A tryptophan, flanked by a tyrosine and an isoleucine, marked the β-sheet face where this nanobody sat on its target, the small ribosomal subunit protein bS6 from a Halanaerobiaceae bacterium. The structures were all models, and every statement about binding is a prediction drawn from them, with nothing measured.

Target sequence: MTRLYETAFVLRPDLEEEARDALLERIKGIITDNQGEIVEVDVWGNKKLAYEINKYDTGFYVIMTFKGGTALVKELERNFRILDGVLRSLVINKEG

Starting nanobody: EVQLVESGGGLVQAGGSLRLSCVASGIRVIENGLAWYRQPPGNERDWVATIMGTYIRYADSVKGRFTVSRDNAKNTLYLQMNSLEPEDTATYYCWDYDTDIWGQGTLVTVSS

The predicted pose of the binder on its target:
Amino acid sequence: MTRLYETAFVLRPDLEEEARDALLERIKGIITDNQGEIVEVDVWGNKKLAYEINKYDTGFYVIMTFKGGTALVKELERNFRILDGVLRSLVINKEG
Amino acid sequence: EVQLVESGGGLVQAGGSLRLSCVASGIRVIENGLAWYRQPPGNERDWVATIMGTYIRYADSVKGRFTVSRDNAKNTLYLQMNSLEPEDTATYYCWDYDTDIWGQGTLVTVSS
């Protein structure tokens, strides 16, 4: 069953632009490689954090809207836990 | 051990307001991605709201009426519910994205 999801994730603010772009393409690839369709990518950029995360007081926010199944969501969540440079992440099922 | 405890539910008239609390231990609410869900009687749990840092999202059915917030000193997640409708009647749960831990829920009944 394909549903609409939104993922929000926070990247290290000190990543070089090339490394950040590669990480973003890696995350997009997880979605497309697992039968997903990217609907929108909304890059918020650096935002001041209310408190530090691993000594960072800013984080680079990215919001992606995509369609996919629960297997894709689990794989995406698994990768967020192991990818270097991802400070925080979550996935919302927009349909329920 | 992670625990989430909801409170603040009760009986309220349509058009009224309630503020729900979710007191956490074992995690820090200001650091984690957290959500409110609700389960209407006889139905499945529905997503209500999510907060992670400056990222905040609401279900379409509650936008403009519900506000999520946090208090670091009390390690508490809040849900301010205004302009309540009978359709908002449900058991409300808080949930932590990182640990997949749910609270026990607090019942909200909105009378017409």

Both chains are numbered sequentially, without an antibody numbering scheme. At the start, the binder's CDR2 covered the sheet: M52 lay over target A8, S89 and L90, Y55 reached target W44, and R57 formed a salt bridge with target E6. In CDR1, I30 and E31 met the target loop around Y51, while Y97 of CDR3 rested on target L90. Each design was compared with the reference, the best sequence up to that point.

Y55V, in CDR2, was expected to enhance affinity. The tyrosine had hydrogen-bonded to target E6 and spread across A8, W44, Y61, I63, L90 and I92. Valine kept to W44, Y61 and I63, but binder T54 gained a hydrogen bond to target Y61, and binder W47 and W95 reached target K94 and I92. Binder R57 also moved away from the like charge of K94. The smaller side chain may have let its neighbors settle better, and this design became the reference.

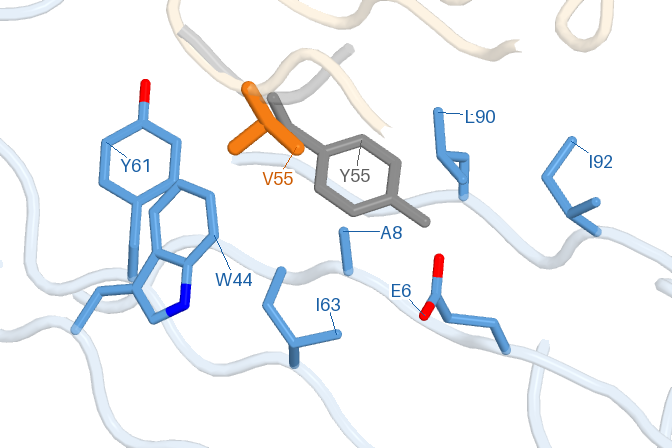
Y55V among target E6, W44, Y61 and I63, with the old side chain in gray, the new one in orange and target residues in blue. Dashes in these pictures mark polar contacts in a single prediction; some don't hold up in repeat predictions, and the text doesn't count them.

N32R, in CDR1, was predicted to be deleterious. Like the asparagine, the arginine only grazed target R88, while binder T54 lost its bond to target Y61 and binder Y97 its packing against target E77. A positive charge near R88 may have been unwelcome, though so faint a contact explained little.

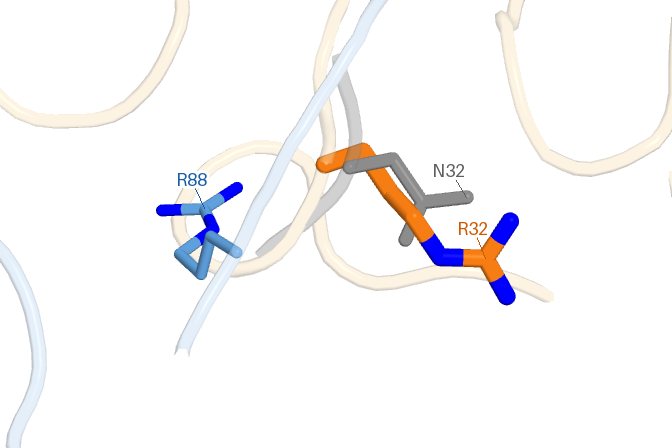
N32R beside target R88.

With Y97S in CDR3, the design was expected to be a much weaker binder. In the reference, the tyrosine hydrogen-bonded to E77 on the target's helix and lay against E77, L90 and V91. Serine touched only L90. It also has a hydroxyl, but was presumably too short to span the gap from sheet to helix.

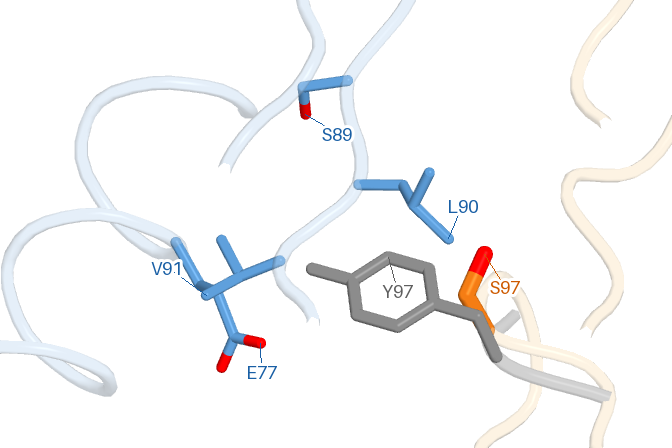
Y97S with target E77, L90 and V91.

The CDR2 pair G53D/T54I scored above the reference. Where glycine had hardly met target A50, aspartate nestled against L49 and A50 and hydrogen-bonded to the A50 backbone and to Y61. Isoleucine gave up the threonine's bond to Y61 for nonpolar contact with target K47, A50 and Y61. Binder Y97 also gained a bond to the target's V91 backbone. Position 53 seemed to take over the polar role while 54 added surface, but their shares could not be separated. Both replacements were carried forward.

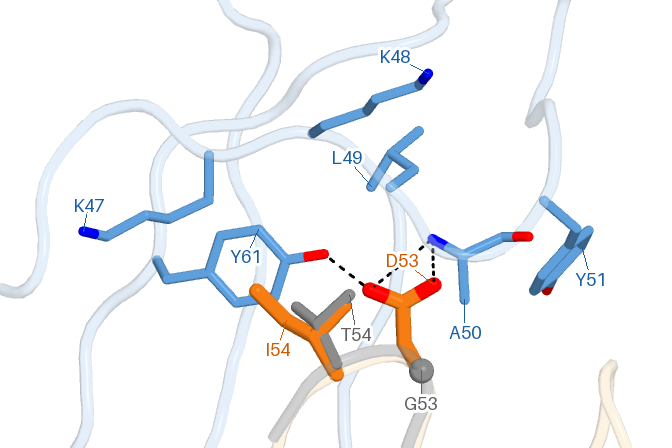
G53D/T54I against target K47, L49, A50 and Y61.

I30V, in CDR1, was predicted to be neutral. Valine covered target A50 and Y51 as isoleucine had, suggesting that the extra carbon mattered little. The reference kept its isoleucine.

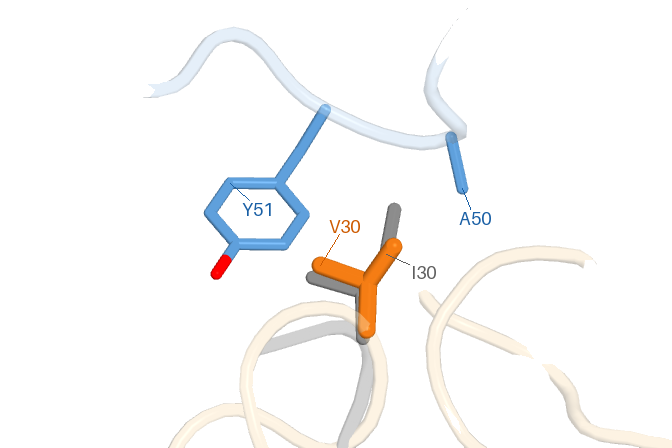
I30V next to target A50 and Y51.

Y97W was expected to reduce affinity sharply. Tryptophan preserved the contacts with target E77, L90 and V91, kept the bond to the V91 backbone and even added S89. What it lacked was the hydrogen bond to E77. A large ring alone was apparently not enough, and the well-placed phenolic hydroxyl was the likely difference.

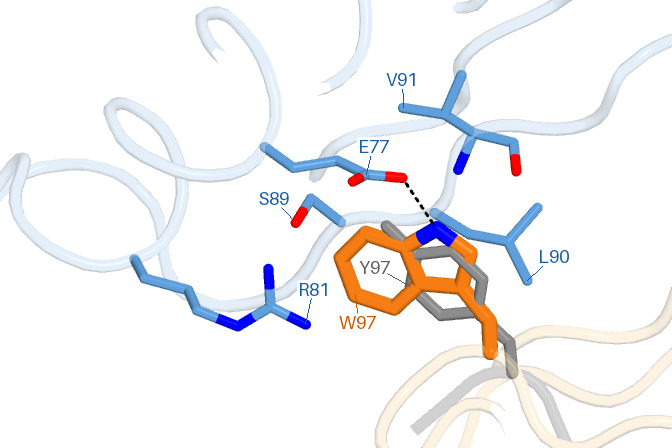
Y97W with target E77, S89, L90 and V91.

The design carrying R57H in CDR2 scored below the reference. Arginine's salt bridge with target E6 became a hydrogen bond, and histidine also touched target I63, while binder T50 slipped off target L90. A mostly uncharged imidazole was probably a poorer partner for the glutamate.

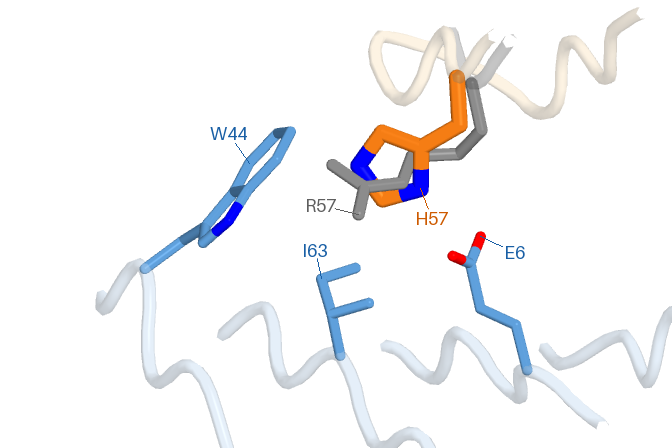
R57H near target E6 and I63.

N32V was expected to give a weaker binder. The asparagine's faint touch on target R88 disappeared, as did the bond from the binder's E31 backbone to target Y51 and a salt bridge between binder D98 and R88. Since arginine had also scored lower here, the asparagine may have helped to position the surrounding loops.

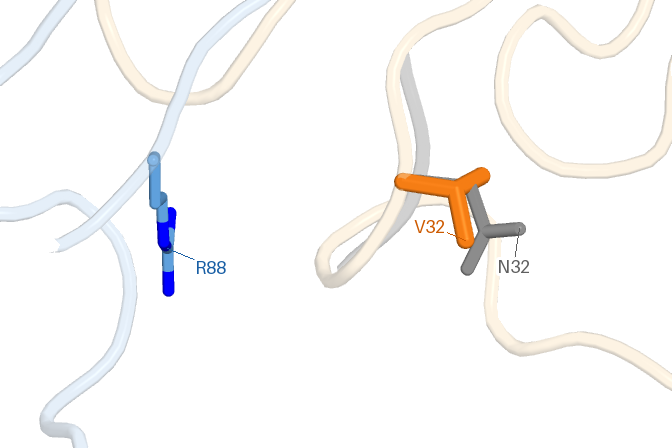
N32V near target R88.

Combining I30V/Y97S was predicted to be strongly deleterious. Valine retained target Y51 but lost A50, and serine again touched only L90, without the tyrosine's bonds to E77 and the V91 backbone. I30V alone had been neutral and Y97S had scored far lower on the earlier reference, so the serine probably accounted for most of the drop.

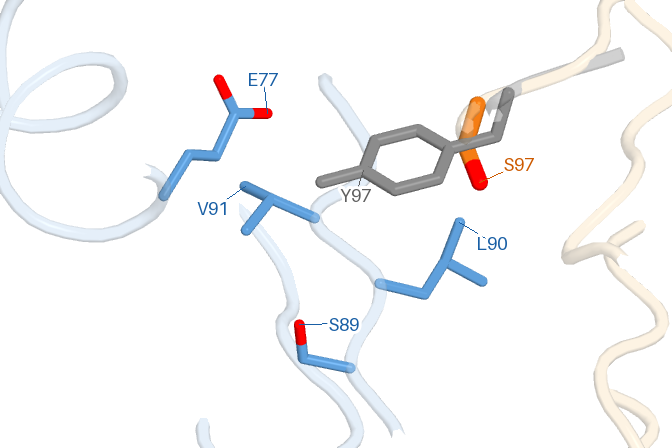
The Y97S replacement of this pair, with target E77, L90 and V91.

Y97D scored far below the reference. Aspartate still touched target L90, but lost the tyrosine's hydrogen bonds and brought a negative charge close to target E77. Binder D98 also lost its salt bridge with target R88. Repulsion probably compounded the loss of the ring and its hydroxyl.

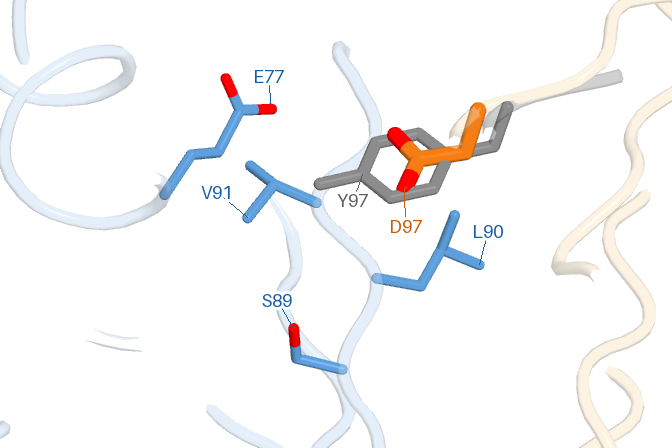
Y97D facing target E77 and L90.

V55Y, a return to the starting residue, was predicted to be beneficial. Valine had been touching target A8, W44, Y61 and I63. Tyrosine let go of Y61, added L90 and restored the hydrogen bond to E6. Binder I54 shifted from target A50 to W44, and binder W47 formed a main-chain hydrogen bond with target G96. The preference at 55 had thus reversed, plausibly because D53 and I54 now engaged Y61 and changed how the loop sat. This design became the reference.

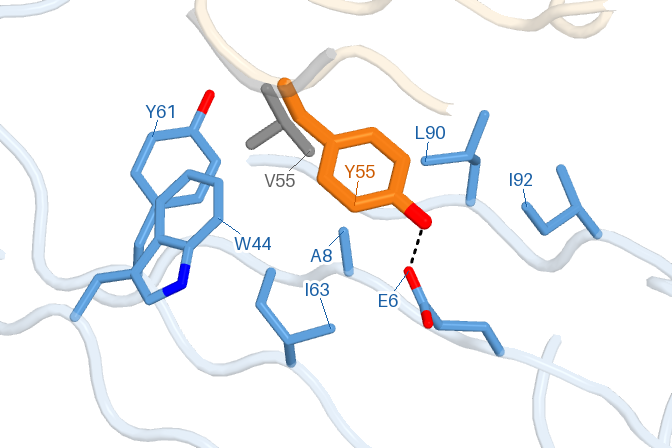
V55Y among target E6, A8, W44, I63 and L90.

I30W was expected to reduce affinity. Tryptophan touched target Y51 but not A50, and binder E31 lost both its packing and its backbone bond to Y51. New bonds to Y51 from binder D53 and N72 evidently did not compensate. The indole may have been too bulky for a spot that accommodated isoleucine or valine.

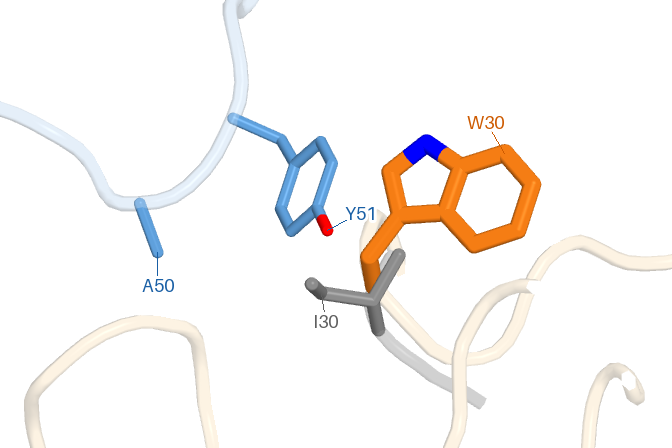
I30W beside target A50 and Y51.

The D53Y design was expected to be a far weaker binder. Tyrosine touched target L49, I53, Y61 and R88 and hydrogen-bonded to R88, but forfeited the aspartate's bonds to the A50 backbone and Y61. Farther off, binder Y97 lost its bonds to target E77 and V91, suggesting that the large ring disturbed the fit well beyond CDR2.

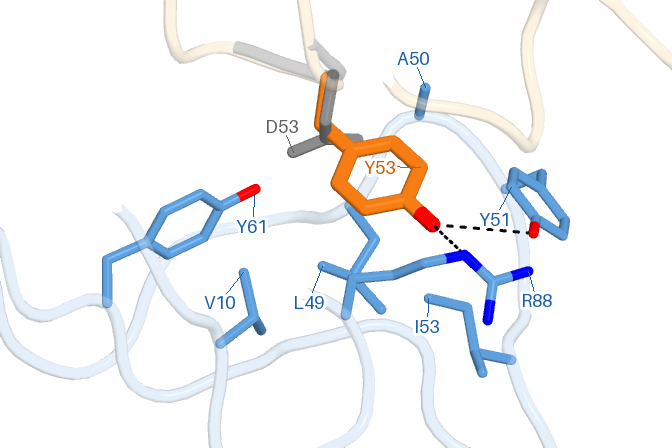
D53Y with target L49, A50, I53, Y61 and R88.

R57Y scored below the reference. Arginine had paired with target E6 and lain along I92, whereas tyrosine left both and touched K94. As with histidine, the missing salt bridge was the simplest explanation.

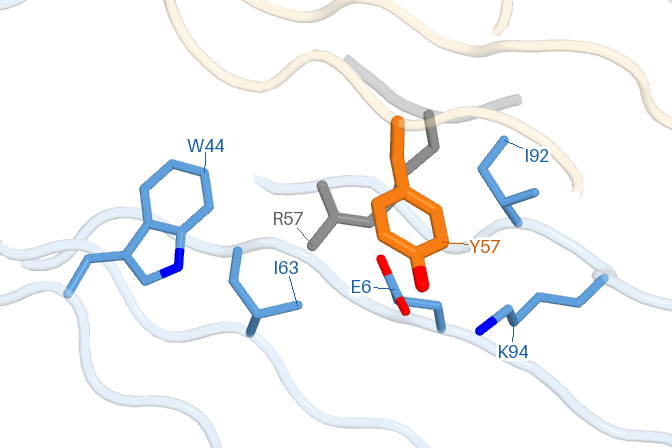
R57Y near target E6, I92 and K94.

D53L was predicted to be deleterious. Leucine made broad contact with target A50, Y51, I53, Y61 and R88, but its side chain could not reproduce the aspartate's hydrogen bonds. Together with the tyrosine result, this suggested that those bonds were worth more than added surface.

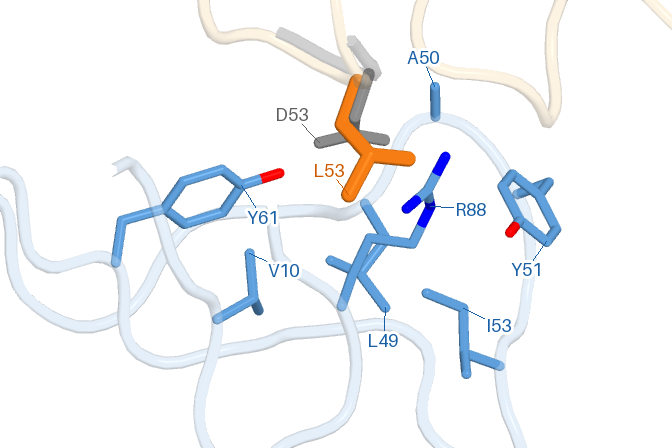
D53L among target A50, Y51, I53, Y61 and R88.

Y55R was expected to reduce affinity substantially. Arginine turned the hydrogen bond with target E6 into a salt bridge and stayed against W44 and I63, but abandoned A8 and L90. Binder W47 lost target K94 and G96, and binder R57 lost target I92. This largely nonpolar patch probably suited a charge poorly, especially with R57 already paired to E6.

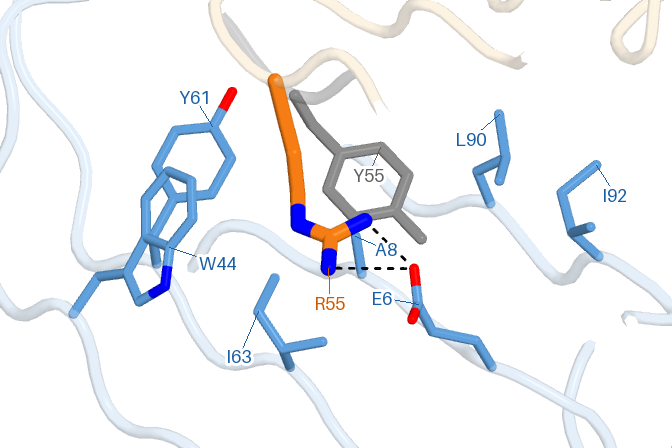
Y55R with target E6, A8, W44, I63 and L90.

The best design overall was the one obtained with V55Y, which differed from the start only by G53D/T54I. It was expected to be a much stronger binder than the starting nanobody, and its interface was modeled with confidence.

Final nanobody: EVQLVESGGGLVQAGGSLRLSCVASGIRVIENGLAWYRQPPGNERDWVATIMDIYIRYADSVKGRFTVSRDNAKNTLYLQMNSLEPEDTATYYCWDYDTDIWGQGTLVTVSS

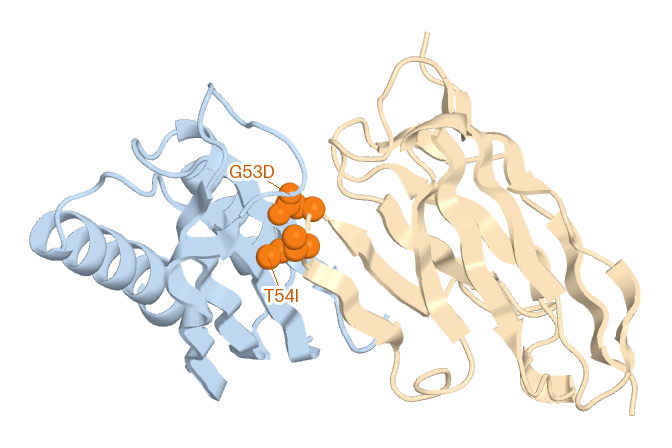
The whole final complex, with the target in pale blue, the binder in pale orange and the G53D/T54I side chains as orange spheres.

For this target, the predictions favored nonpolar coverage of the sheet, with precisely placed polar groups around it. In the binder, that meant tyrosine at 97 to reach target E77 and the V91 backbone, and aspartate at 53 to bond with the A50 backbone and Y61, accompanied by isoleucine at 54 against W44, K47 and Y61. Position 55 needed an uncharged side chain over target W44 and I63, preferably tyrosine once D53 and I54 were present. Arginine was favored at 57 opposite target E6, isoleucine or valine at 30, and asparagine at 32 despite its scant contact. The predictions argued against shortening Y97, exchanging it for tryptophan or placing an acid there, and against bulk at 30, large hydrophobic side chains at 53, a positive charge at 55 or the loss of one at 57.